Substitutions in a nanobody against an actinomycete acylphosphatase

The starting design was a nanobody of 115 residues, modelled against one edge of an acylphosphatase from Actinomycetes. Every verdict on binding here came from a prediction about the interface, and the structures too were computed, not measured.

The target sequence: MIARRFTVTGRVQGVGFRWAAQGEAERLGVVGRVRNRTDGAVEILAQGERAAMDEFASWLEHGPRFAQVADVDAEPVEPIDVDGFEITR

The starting nanobody: QVQLVESGGGLVQAGGSLRLSCAASGFPVSRKSMAWYRQAPGKEREWVAAISARDGSTKYADSVKGRFTISRDNAKNTVYLQMNSLKPEDTAVYYCYVYVRGHYWGQGTQVTVSA

Predicted structure:
């Protein structure tokens, strides 16, 4: 189990990114949360098995159909205590 | 091309200090979160410290809090790990890490802490 804070920048808000990320996380068995930041980025706190987290990071590089991802940053963080993957404010 | 080169490891007595350096190329350290990991013989690689790209905030594993400090020098494109009050259990190969469209690791630098 590993935990990461992902910061996704580009044209990534208003394109269904949070809902698509939730769907992908649930498919991979990744837990955590996703939110829109006021600076236009999408922030995802995610935890899962290494292989699932690698696949999730790869998906974030592209996002949903209308997203234009410019960058994905991954910051290692302490393990998180969450049960599912939720969208937050 | 992303590259990370660690240096500064060595042999030190318990209670001593070392400063590790991670010279980065192919990306600016100011724009990417970076971390130090370590791996002792026969153990899995474990996270030690991270510095955030966004605000420069730092985080540490419980085993090193208060003893280790991660920092960066953007002009030198280098990340540091200051290790104080070293213990024999800190003996490991220390690796610098970044994510830039994939995972990148340095070659590692050996830290050996003798009793």

Numbering runs sequentially along each chain, with no antibody scheme. The nanobody lay along the target strand from D71 to P76. Its CDR1 residues K32 and S33 met the start of that stretch, while its A35, Y37, W47 and Y97 gathered around target P76. In CDR3, Y99 and H103 reached a neighboring target helix, and CDR2 faced target E75 and R37.

The first trial changed S to D at position 33 and S to N at position 52. Predicted affinity fell sharply. Binder S33 had hydrogen-bonded to target D73, and binder S52 to target E75, but the variant could not be placed reliably. An aspartate beside those acids would probably be repelled, although the two substitutions were not separated.

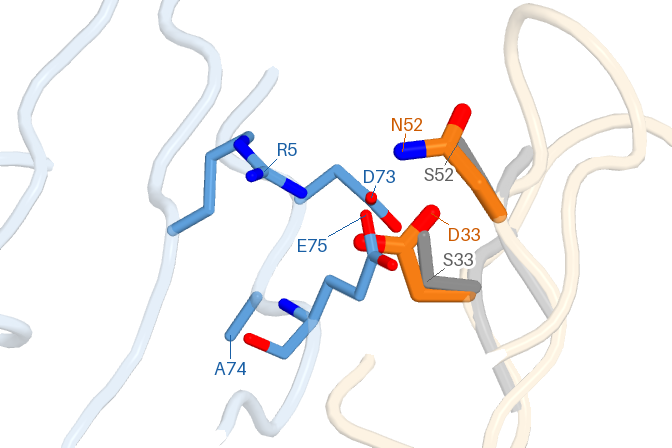
S to D at 33 and S to N at 52, overlaid on the earlier pose near target D73 and E75, with old side chains gray, new ones orange and target residues blue. Throughout, dashed lines are the polar contacts of just the one model drawn; the description keeps to bonds found in a majority of the models.

Next came A to F at position 35, and a steep fall in predicted affinity. The binder's alanine had rested against target P76, and with phenylalanine no dependable pose emerged. The ring was probably too large for that space.

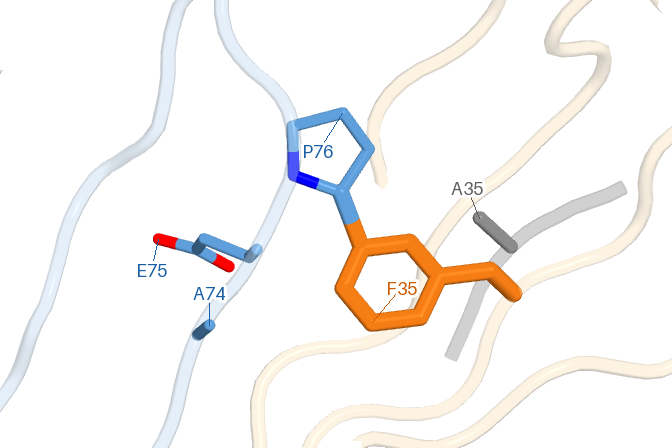
A to F at 35, with target A74, E75 and P76.

The third trial combined Y to R at position 97 with Y to L at position 99. Predicted affinity fell far, and the binding arrangement became uncertain. Binder Y97 had touched target P76, while Y99 had lain against target A57, V72 and A74 and hydrogen-bonded to E61. Losing either tyrosine could have been responsible.

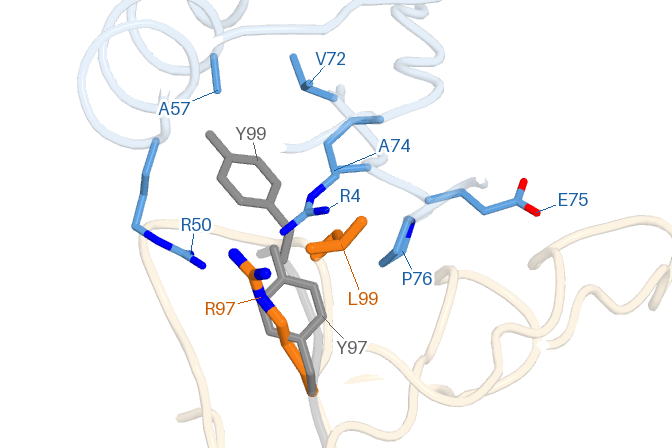
Y to R at 97 and Y to L at 99, laid onto the earlier pose near target R4, A57, V72 and P76.

With R to D at position 54, predicted affinity rose. The binder's arginine had pressed against target R37, positive beside positive. The aspartate formed salt bridges with target R5 and R37, which apparently outweighed having target E43 nearby. This variant became the working design.

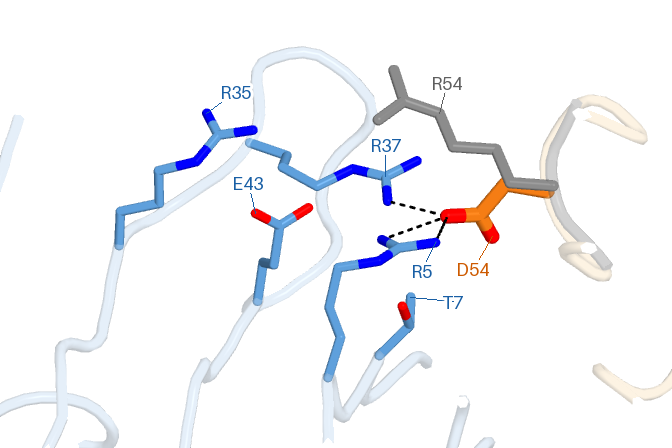
R to D at 54, with target R5, R37 and E43.

The fifth trial made K to Q at position 32 and A to K at position 53, and predicted affinity fell heavily. Binder K32 had formed a salt bridge with target D71 and a hydrogen bond to the backbone of V72, whereas binder A53 had only grazed target D73. No trustworthy pose remained. Glutamine cannot form a salt bridge, but the long new lysine may also have interfered.

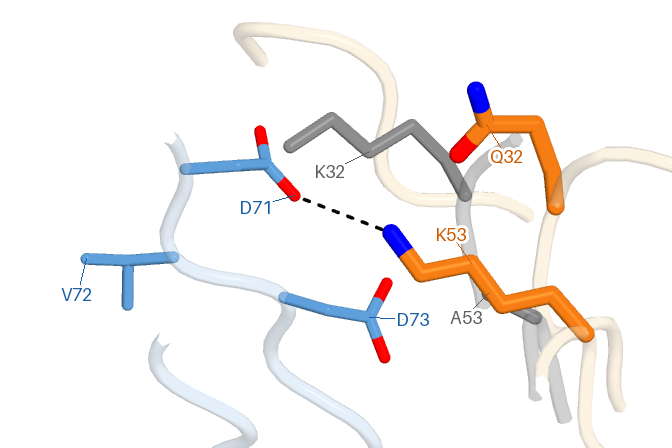
K to Q at 32 and A to K at 53, with target D71, V72 and D73.

Pairing A to Y at position 35 with Y to L at position 99 brought another large fall in predicted affinity. The complex could not be modelled with confidence. Tyrosine plausibly crowded target P76, as phenylalanine may have done, and leucine had no hydroxyl to offer target E61.

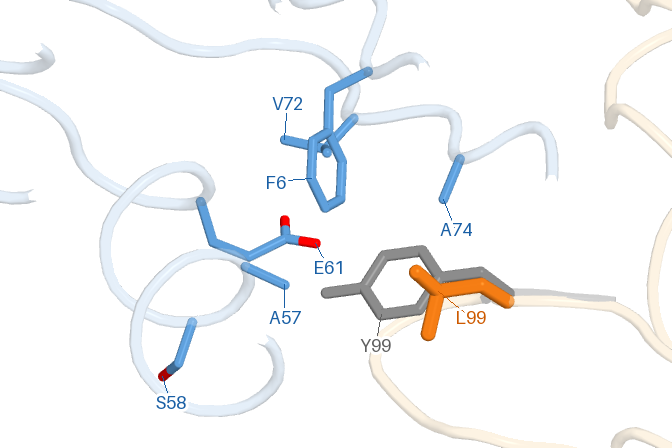
Y to L at 99, overlaid on the earlier pose among target A57, E61, V72 and A74.

The seventh trial changed D to S at position 54 and Y to F at position 99. Predicted affinity fell a long way. The serine made no lasting contact in place of the salt bridges to target R5 and R37. The phenylalanine kept the nonpolar contacts with target A57, V72 and A74 but lost the hydrogen bond to E61. Either loss, or both, could explain the result.

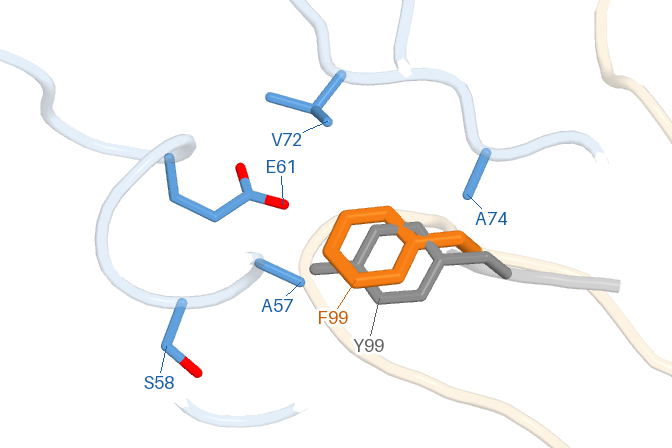
Y to F at 99, with target A57, E61, V72 and A74.

After K to F at position 59, predicted affinity fell steeply. In the working design this framework-adjacent lysine of CDR2 had formed a salt bridge with target E75, despite sitting near target R5. Phenylalanine merely leaned on E75, suggesting that the charge pair was worth more than relief from the nearby arginine.

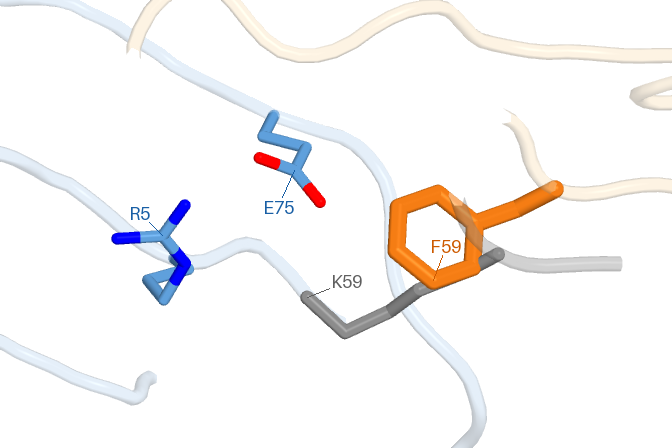
K to F at 59, with target R5 and E75.

The ninth trial, S to N at position 33, sent predicted affinity sharply down and left the pose unresolved. Binder S33 had bonded to target D73 through both backbone and side chain while touching E75. Since asparagine is neutral and can also hydrogen-bond, size or geometry seemed the likelier problem.

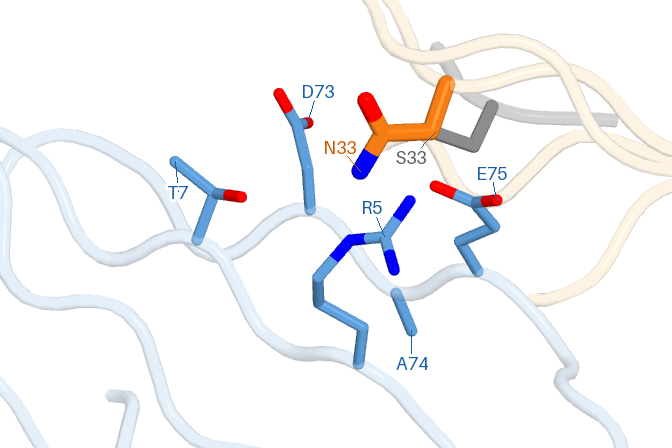
S to N at 33, with target D73, A74 and E75.

Changing R to L at position 101 made predicted affinity fall, though less drastically. The binder's arginine had only brushed target E61 and A70, and the leucine settled against E61. A greasy group may have been a poor neighbor for that acid, but the contacts gave no clear explanation.

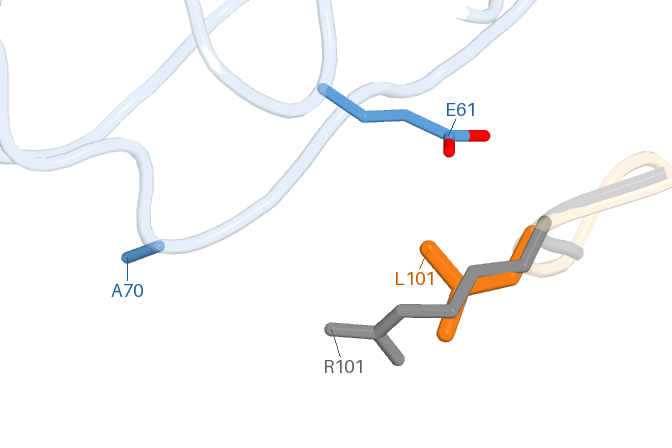
R to L at 101, with target E61 and A70.

In the eleventh trial, K to L at position 32 came with Y to W at position 99. The fall in predicted affinity was large, and no reliable pose survived. Leucine could not pair with target D71, and tryptophan put a bulkier ring where tyrosine had fitted between the target's helix and strand. Their shares of the loss were unknown.

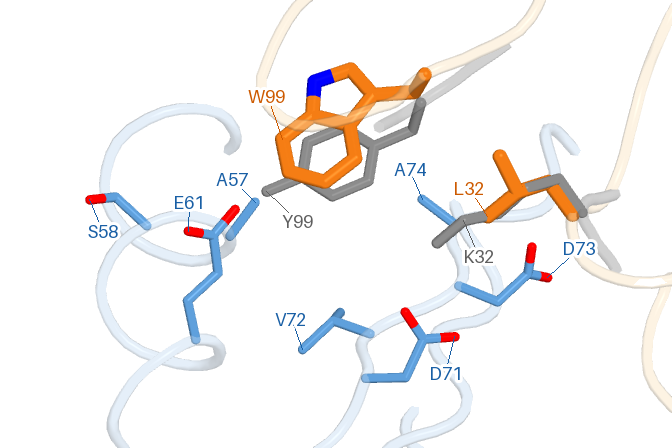
K to L at 32 and Y to W at 99, with target A57, E61, D71 and V72.

Then came K to V at position 32 and Y to E at position 97, and predicted affinity again fell heavily. Binder Y97 had been hydrogen-bonding to target R4 as well as touching P76. Glutamate might in principle have paired with R4, but the variant had no convincing placement, and valine had removed the charge facing target D71.

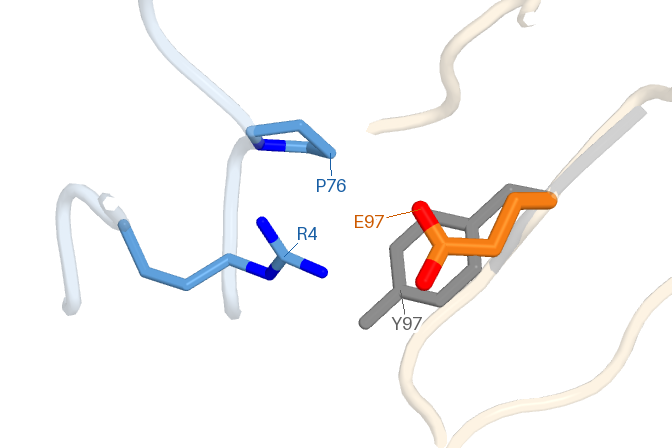
Y to E at 97, laid onto the earlier pose beside target R4 and P76.

The thirteenth trial brought S to N at position 52 and Y to L at position 97, and predicted affinity rose. Binder S52 had by then been hydrogen-bonding to target R5, whereas the asparagine bonded to target E75 and lay against it. The leucine only skimmed target R4 and P76, and binder H103 picked up a hydrogen bond to R4. Neither substitution could be credited alone, and both entered the working design. Asparagine being tolerated here suggested that position 33 had caused the loss in the first trial.

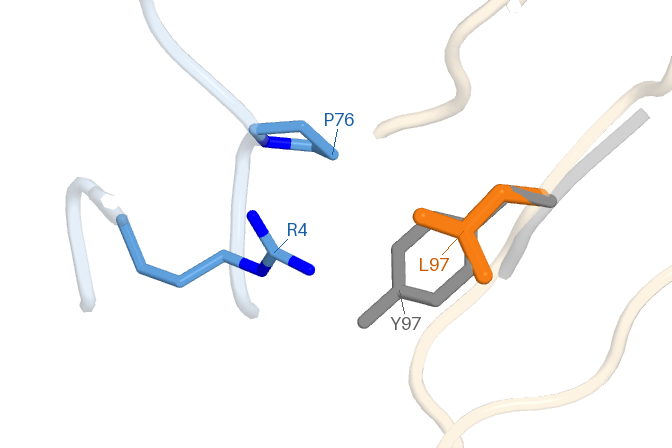
Y to L at 97, with target R4 and P76.

With R to G at position 101 and H to D at position 103, predicted affinity rose again. The glycine, like the arginine, hardly met target E61. The aspartate replaced the histidine's hydrogen bond to target R4 with a salt bridge, though it sat near the target's own D54. That bridge was a plausible source of the gain, but glycine might also have helped the loop adjust. Both were carried forward.

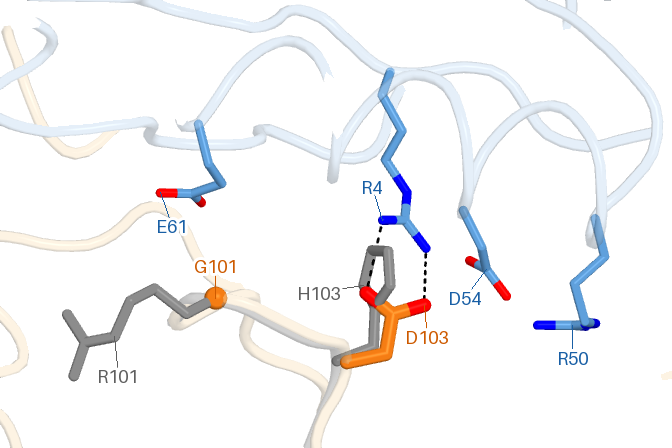
R to G at 101 and H to D at 103, with target R4, D54 and E61.

The fifteenth trial, S to R at position 33, produced a severe fall in predicted affinity. No credible pose replaced the one in which serine had bonded to target D73. Negative, neutral and positive replacements had now all accompanied losses, consistent with a site too tight for larger side chains.

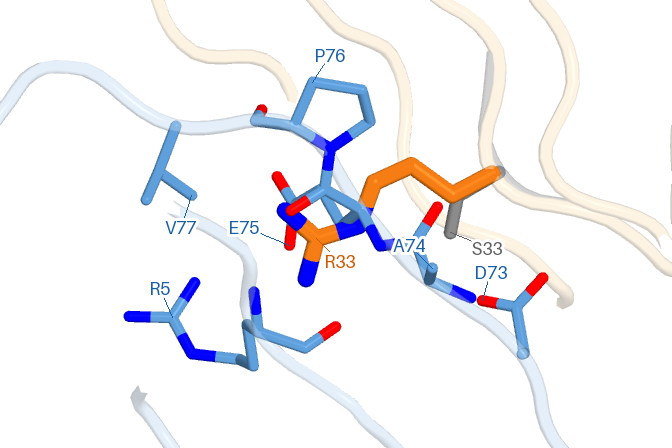
S to R at 33, overlaid on the earlier pose near target D73, E75 and P76.

With K to R at position 32, predicted affinity held about level. Arginine reproduced the lysine's salt bridge with target D71 and its hydrogen bond to the V72 backbone, so either positive side chain appeared to serve. The working design kept lysine.

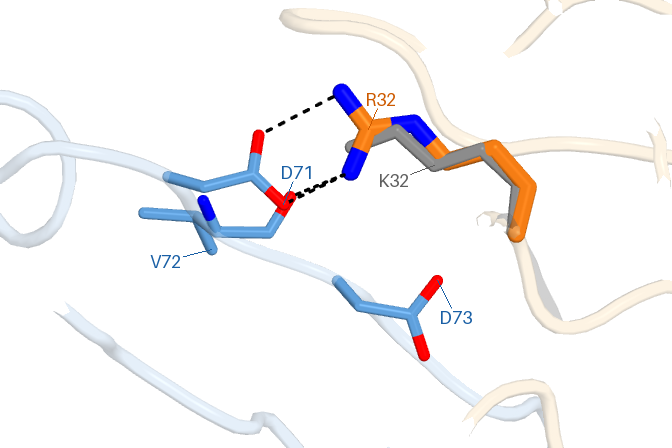
K to R at 32, with target D71, V72 and D73.

The best design overall was the one from the fourteenth trial, carrying N52, D54, L97, G101 and D103. Its predicted affinity was far above that of the start, and its interface was modelled with confidence.

The final sequence: QVQLVESGGGLVQAGGSLRLSCAASGFPVSRKSMAWYRQAPGKEREWVAAINADDGSTKYADSVKGRFTISRDNAKNTVYLQMNSLKPEDTAVYYCLVYVGGDYWGQGTQVTVSA

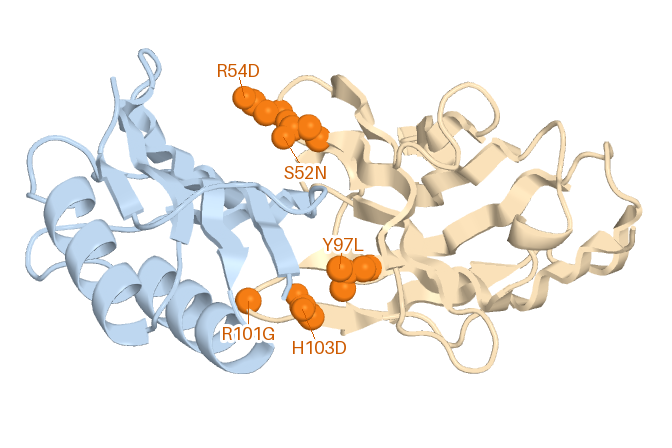
The whole final complex, with the target pale blue, the binder pale orange and side chains that differ from the start as orange spheres.

For this target, the predictions favored a close fit along the strand from D71 to P76, with complementary charges around it. On the binder, that meant lysine or arginine at 32 for target D71, a small serine at 33 for target D73, and a small alanine at 35 against target P76, flanked by binder Y37 and W47. Tyrosine at 99 covered target A57, V72 and A74 while bonding to E61, though its replacements were only tested alongside other substitutions.

Around that core, the models favored aspartate at binder position 54 facing target R37, and lysine at 59 facing target E75. With less certain individual credit, they also preferred asparagine at 52 for E75 and aspartate at 103 for target R4, together with leucine at 97 and glycine at 101. They argued against added bulk at 33 or 35, a positive charge facing target R37, leucine at 101, and giving up the salt bridges to target D71 and E75.